Reshaping a minibinder against a Sel1 repeat protein

The starting design is a helical minibinder of 89 residues, and its target is a Sel1 repeat family protein from Sphingopyxis, or possibly one domain of it.

Target sequence: MTTARPSIVALGVAALMMSGCDNLVERKSSDQSVSSAAGVDGASTFDIVPAERIALQQQARAGDGEAAYKLALFYGMAGGESGVAGDPRNLREEERWLRLSAKAGFEPGRHSLAVKIGPKDCPTARQMMTEIAEKSSDPQLSKNAQSWLKDDALCK

Starting binder: MSRKEEQSEKFRNAVRAILRFLLEMTGKLAKEVKKEVLEILENEITEETYEEISRKIDEFLEKNKPYFNPFIKAAIKGTIKKYYERIES

The predicted pose of the binder on its target:
Amino acid sequence: MTTARPSIVALGVAALMMSGCDNLVERKSSDQSVSSAAGVDGASTFDIVPAERIALQQQARAGDGEAAYKLALFYGMAGGESGVAGDPRNLREEERWLRLSAKAGFEPGRHSLAVKIGPKDCPTARQMMTEIAEKSSDPQLSKNAQSWLKDDALCK
Amino acid sequence: MSRKEEQSEKFRNAVRAILRFLLEMTGKLAKEVKKEVLEILENEITEETYEEISRKIDEFLEKNKPYFNPFIKAAIKGTIKKYYERIES
């Protein structure tokens, strides 16, 4: 159930899918509260609990760009620790984690960062989006990046 | 502000963040749904308004499948539901 890596990537852009319908295992959901070794997979929410957040921070600082991306969404969409989405401090935290995600080479993080910084750093945003459009092995991400570049919406 | 009003405002903020994400992912394709949902958010948050918001966002996600994989769709829908349930608890 953890096509999470591609699915998280797809976040950036509609990569794949998931699911969880068939289940021959008797994991007696007993570990449902714990079977979330992938509890940060986002299948139910972007709002992550403190223990999961600490684990993601450690993974992100060790170079896991997907973990950094999940943290960025926690701040940008779920409102971070304060629960106030849109608060300027949370939006700054979102950008900080997006930069780490992008530095680690996680394409959805690069895509989201380009969108976020486009109005204030158009040359960098266009360069990142062009690289995605031309080099991504994910055709949906590439197509999305091309759309952003074609309409010149990235920098407005 | 009452507890219910406070939780309703948190729900509105969560939906606003989702709408921003939809714009980030699709650009101008999300402008109409954002406008429509923001207008609904001006009303009291009830089961009827929750269901209408959820339906409009779900329809947008389905119409724009190439931009959203099932993981993202489930996370968006789960977040809306979770914040609504907090109002009722």

The binder's first helix lays Ala17, Ile18 and Phe21 against target Met77, while its fourth helix offers Lys82 and Arg86 to target Asp47. Every structure and effect described here is computed, not measured. Each trial alters the baseline, the best design so far.

Trial 1 combines R20K+P66E+T79I. Binder Arg20 bonds to target Gly76 and Glu94, while Pro66 and Thr79 graze target Gln140 and Phe46, respectively. According to the prediction, the binder is no better or worse at holding the target. In a shifted pose, Lys20 loses its partners, but Glu66 meets target Ser147 and Ile79 rests on target Phe46 and Met77. Gains and losses may cancel.

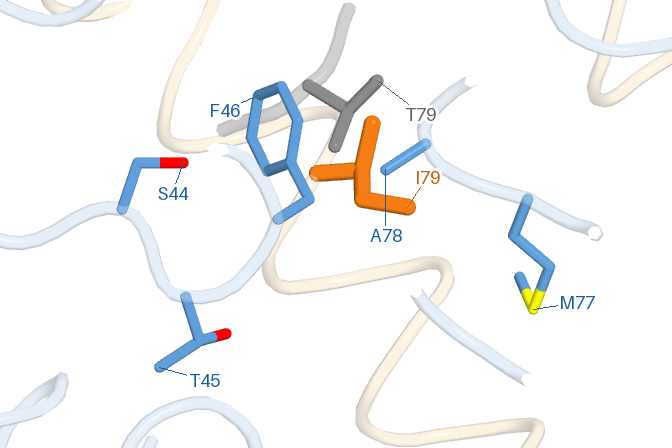
T79I near target Phe46 and Met77, with the old side chain gray, the new one orange and target residues blue. Only one of the repeated predictions is pictured each time, with dashes for its possible hydrogen bonds; a bond that most other predictions lack is treated as absent in the text.

Trial 2 makes K28G+P66E+N69K+P70R. Binder Lys28 pairs with target Asp151, Pro66 brushes target Gln140, Asn69 hydrogen-bonds to target Ser7, and Pro70 has no regular partner. The variant is predicted to underperform the baseline. It finds no reliable pose, perhaps because two polar links disappear.

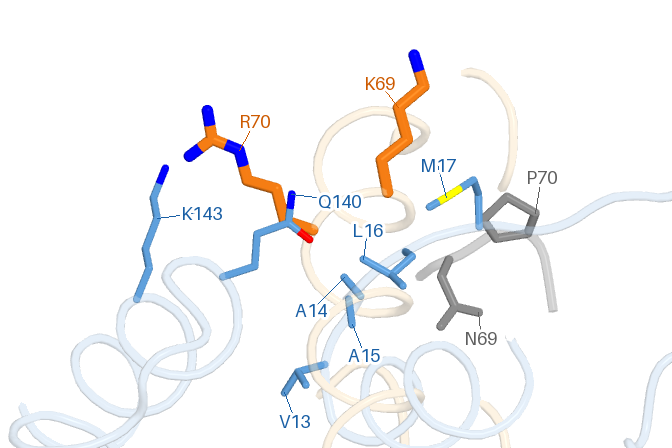
N69K+P70R, laid onto the earlier pose, near target Leu16, Met17 and Gln140.

Trial 3 is R20T+N69L+F71Y, replacing the binder's links to target Gly76, Glu94 and Ser7, plus Phe71, which skims target Leu11. This set is expected to hinder binding. The placement is uncertain, though threonine cannot keep a salt bridge, nor leucine a side-chain hydrogen bond.

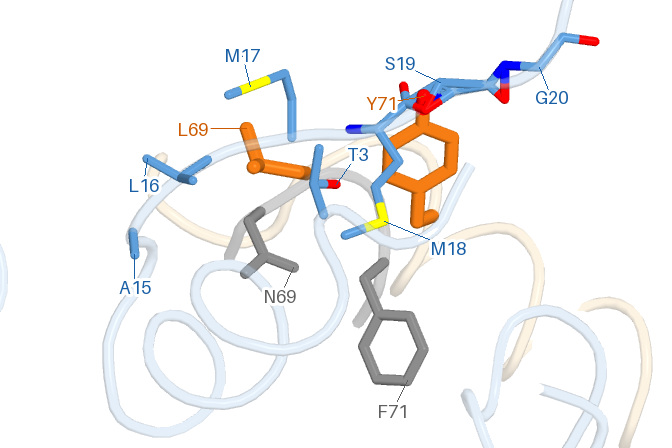
F71Y+N69L, laid onto the earlier pose, near target Leu16, Met17 and Met18.

Trial 4 brings R20Y+E24Y+F68E+R86Q. Binder Arg20 and Arg86 form salt bridges, Glu24 sits near the like-charged target Glu94, and Phe68 has no steady contact. The short version of the prediction: likely worse binding. No dependable pose emerges; losing both bridges may outweigh any relief from repulsion.

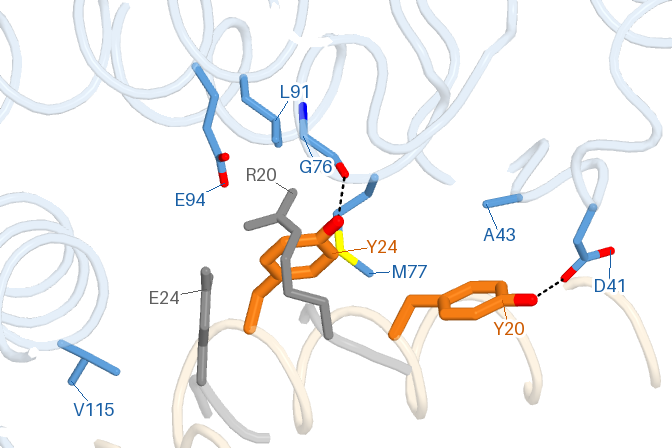
E24Y+R20Y near target Gly76, Met77 and Glu94.

In trial 5, F68W+F71K+K82G changes the binder's unengaged Phe68, its lightly touching Phe71, and Lys82, a partner of target Asp47. The modelled complex is likely looser than the baseline's. Its arrangement is unresolved, but glycine removes a charge and may weaken the fourth helix.

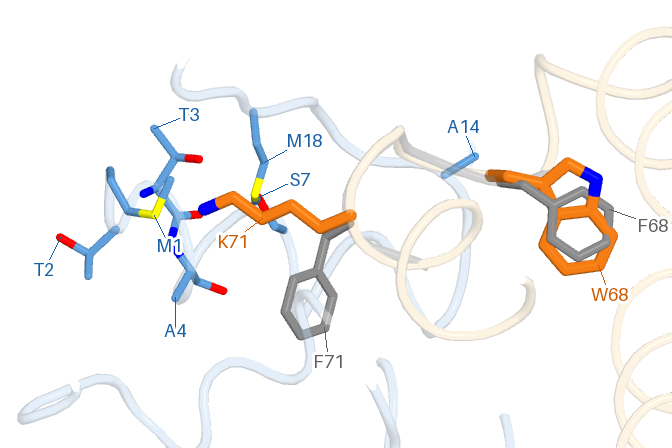
F71K+F68W, laid onto the earlier pose, near target Ala4, Ser7 and Met18.

Trial 6 uses F68V+N69L+A74L. Of these binder residues, only Asn69 holds the target, at Ser7. The computed effect on binding is a reduction. Again the pose is uncertain, as with each replacement of Asn69 so far, although other mutations always accompany it.

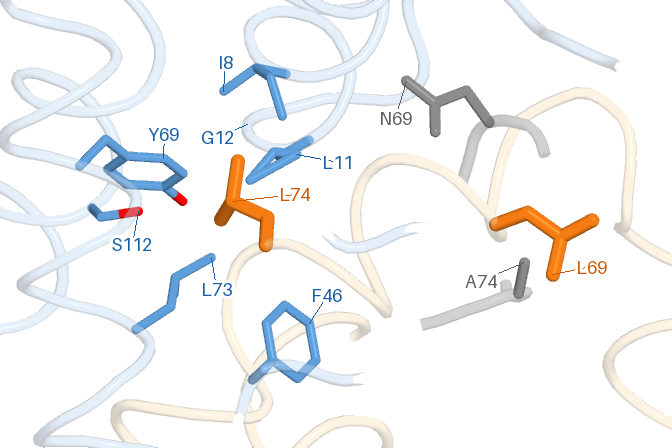
N69L+A74L, laid onto the earlier pose, near target Leu11, Phe46 and Leu73.

Trial 7 tests R20K+F71A+I76L+T79D. Binder Arg20 holds target Gly76 and Glu94, Phe71 and Thr79 make glancing contacts, and Ile76 makes no lasting one. The prediction makes this binder worse at holding the target. There is no trustworthy pose. Since trial 1 tolerates R20K, suspicion falls on the others, including a charge placed near target Phe46.

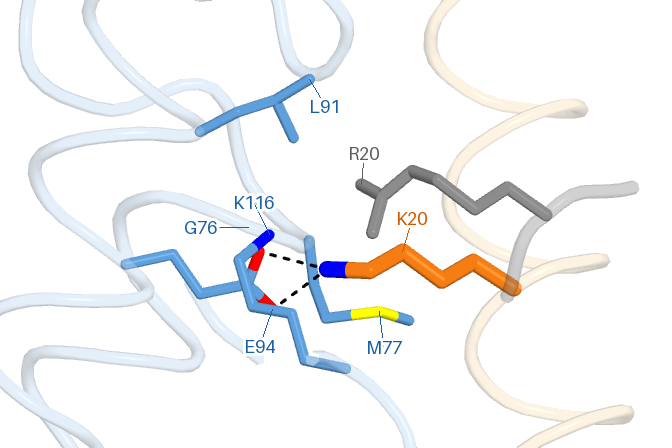
R20K near target Gly76, Glu94 and Lys116.

Trial 8 introduces A14T+L23V+A75G+Y83R. Binder Ala75 rests on target Phe46; the other three lack steady contacts. The variant is predicted to outperform the baseline by a wide margin, and replaces it. The pose shifts, with Arg83 hydrogen-bonding to the backbone of target Ala78, Thr14 grazing target Met77 and Val23 grazing target Trp148. Gly75 lies lightly against target Ser44 through Phe46, and binder Phe71 and Ile72 now reach that phenylalanine. Removing a methyl group may let the helix settle differently, but no mutation is isolated.

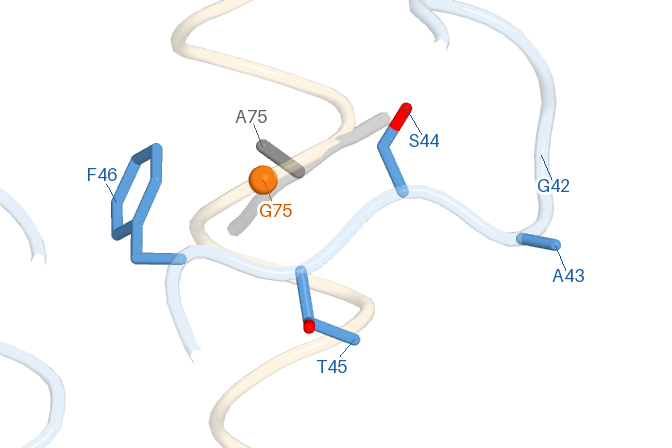
A75G beside target Ser44, Thr45 and Phe46.

Trial 9 adds N13K+P70R+I72S. Binder Asn13 lies on target Ala85, Ile72 lies on target Phe46, and Pro70 is unengaged. The set is expected to help binding and is carried forward. Lys13 covers target Val84 and Ala85, Ser72 only brushes target Phe46, and Arg70 has no steady partner. The benefit may be indirect: binder Thr14 and Glu24 gain hydrogen bonds to target Met77 and Ser112, respectively, though Arg20 loses its bond to target Gly76.

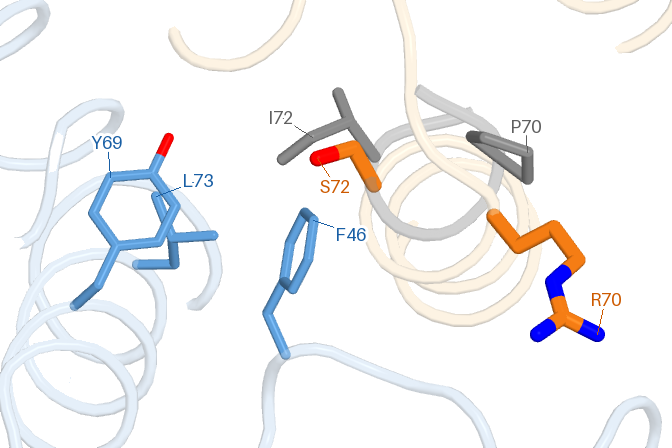
P70R+I72S near target Phe46, Tyr69 and Leu73.

Trial 10 tries K10R+Y67F+F71K. Binder Lys10 bonds to the backbone of target Ser82, Tyr67 skims target Gln140, and Phe71 sits against target Phe46, Lys70 and Leu73. In brief, the forecast is likely worse binding. Arg10 keeps its bond and Phe67 remains peripheral, but Lys71 loses contact as the pose moves. That largely nonpolar patch probably prefers a ring to a charge.

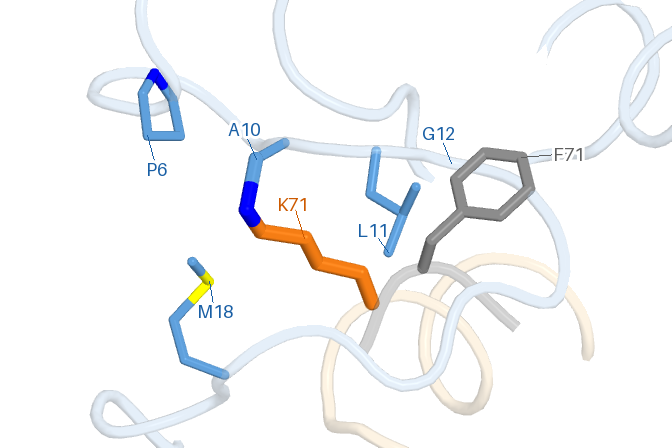
F71K, with the old binder laid onto the new pose, near target Ala10, Leu11 and Met18.

Trial 11 restores four starting residues with K13N+T14A+G75A+R83Y. Binder Lys13 covers target Val84 and Ala85, Thr14 bonds to target Met77, Gly75 grazes target Phe46, and Arg83 meets target Gly83. The predicted complex is far looser than the baseline's. The pose shifts, Ala14 disengages and the other three touch only faintly. Binder Lys10 also releases the target loop from Ser82 to Val84, suggesting these positions together seat the binder there.

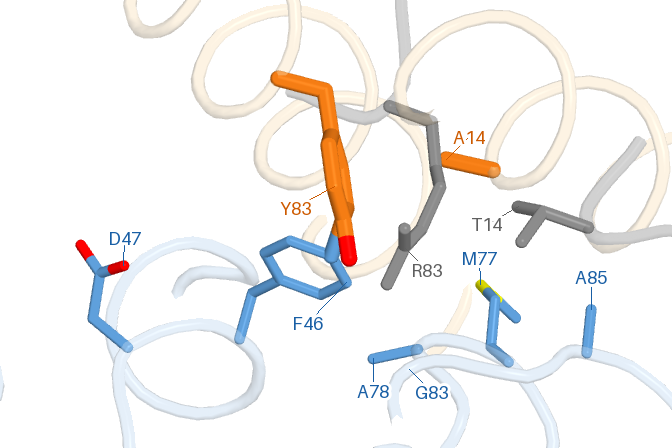
R83Y+T14A near target Met77, Ala78, Gly83 and Ala85.

Trial 12 makes I18V+F71Y+R83K. Binder Ile18 contacts target Met77, Phe71 occupies the patch around target Phe46, and Arg83 rests on target Gly83. The computed effect on binding is neutral, so the baseline stays. Val18 and Tyr71 keep most of the packing, and Lys83 bonds to the backbone of target Ala78 and Gly83, while binder Lys82 loses its bridge to target Asp47. Similar chemistry seems sufficient.

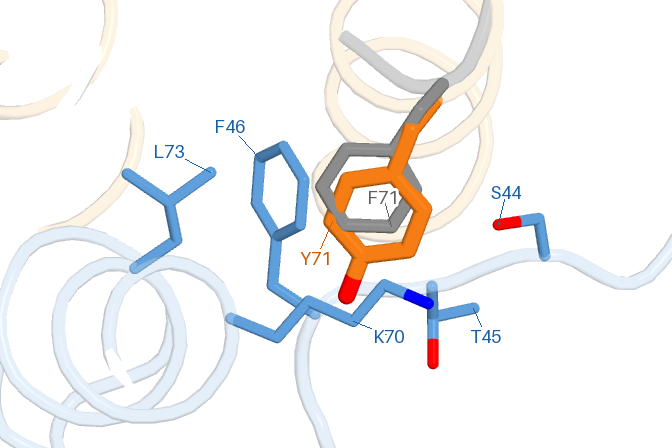
F71Y near target Phe46, Lys70 and Leu73.

Trial 13 applies K10V+M25Q+T79L. Binder Lys10 bonds to target Ser82, Met25's backbone to target Asn144, and Thr79 to target Thr45 and Phe46. According to the prediction, the binder holds the target better, and it becomes the baseline. Val10 sits on target Val84, Gln25 touches only lightly, and Leu79 nestles against target Met77 and Ala78. In the shifted pose, binder Lys13 pairs with target Asp87, Phe21 gains target Leu73, and Val23 gains target Trp148. Nonpolar packing and the new bridge plausibly repay the lost hydrogen bonds, though isoleucine at 79 brings no net gain in trial 1.

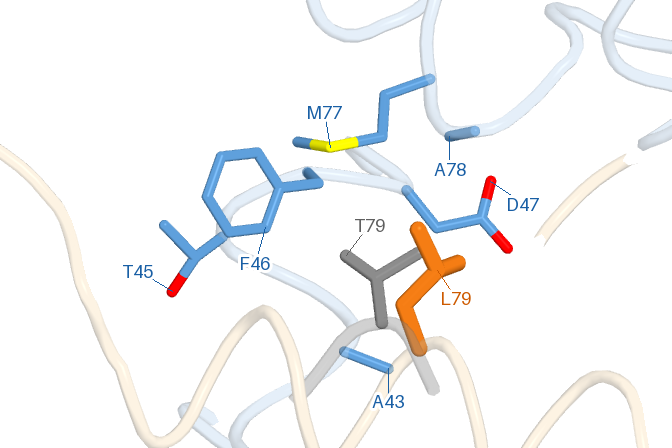
T79L near target Phe46, Met77 and Ala78.

Trial 14 is F21L+Y67R+R83L. Binder Phe21 spans target Leu73 and Met77, Tyr67 leans on target Gln140, and Arg83 now bridges to target Asp47 and bonds to the backbone of target Ala78 and Gly83. The variant is predicted to fall far below the baseline. Leu21 keeps only target Met77, Arg67 scarcely reaches its partner, and Leu83 disengages. Leucine cannot supply arginine's polar bonds, a likely contributor alongside the thinner packing.

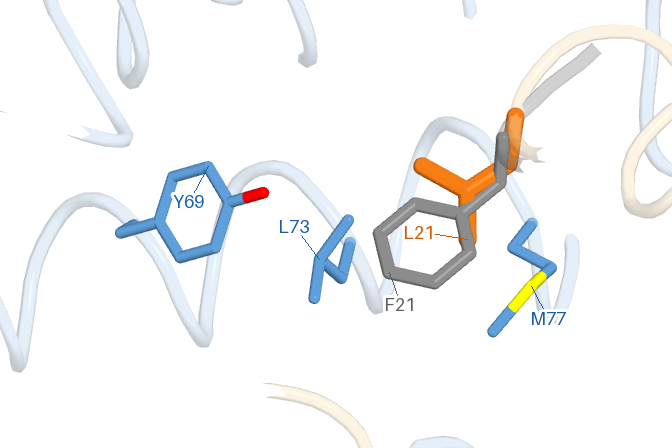
F21L near target Tyr69, Leu73 and Met77.

Trial 15 combines E59A+R70P+G75A. Binder Glu59 is unengaged, Arg70 now meets target Pro108 and pairs with target Asp138, and Gly75 skims the target from Gly42 to Phe46. These mutations are expected to hinder binding greatly. Ala59 and Pro70 make no steady contact. Ala75 gains packing on target Thr45 and Phe46 and a backbone bond to target Gly42, yet binder Lys13, Val23 and Glu24 lose interactions. The missing arginine, a methyl group nudging the helix, or both could be responsible.

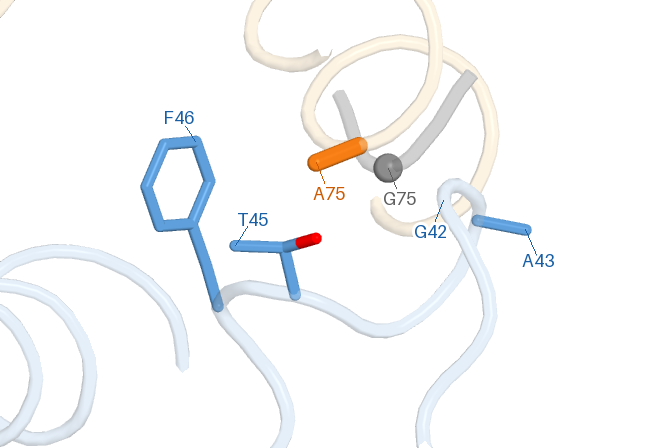
G75A beside target Gly42, Thr45 and Phe46.

The best design is that of trial 13, which also carries the mutations of trials 8 and 9. It is predicted to bind far better than the start, with a confidently modelled interface.

Final binder: MSRKEEQSEVFRKTVRAILRFLVEQTGKLAKEVKKEVLEILENEITEETYEEISRKIDEFLEKNKPYFNRFSKAGIKGLIKKRYERIES

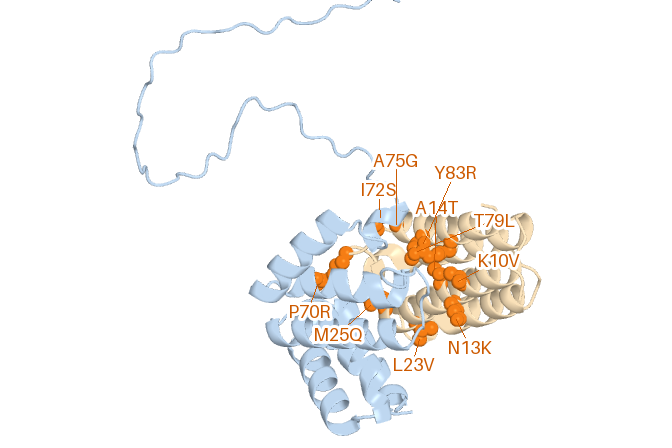
The final complex, with the target pale blue, the binder pale orange and side chains that differ from the start as orange spheres.

The predictions favor a nonpolar center over target Phe46, Leu73, Met77 and Ala78, supplied by the binder's Ile18 or Val18, Phe21, an aromatic ring at 71, Ile76 and Leu79. Binder Val10 and Val23 add packing on target Val84 and Trp148, and Glu24 hydrogen-bonds to target Ser112. Around this center they favor positive charges: binder Lys13 for target Asp87, Arg70 for target Asp138, and Lys82 and Arg83 for target Asp47. Lysine also serves at 83, where it still reaches the target's backbone.

They disfavor tyrosine or leucine at binder position 83, lysine at 71, aspartate at 79, and a return from glycine to alanine at 75. Because every trial bundles mutations, each of these preferences remains an inference.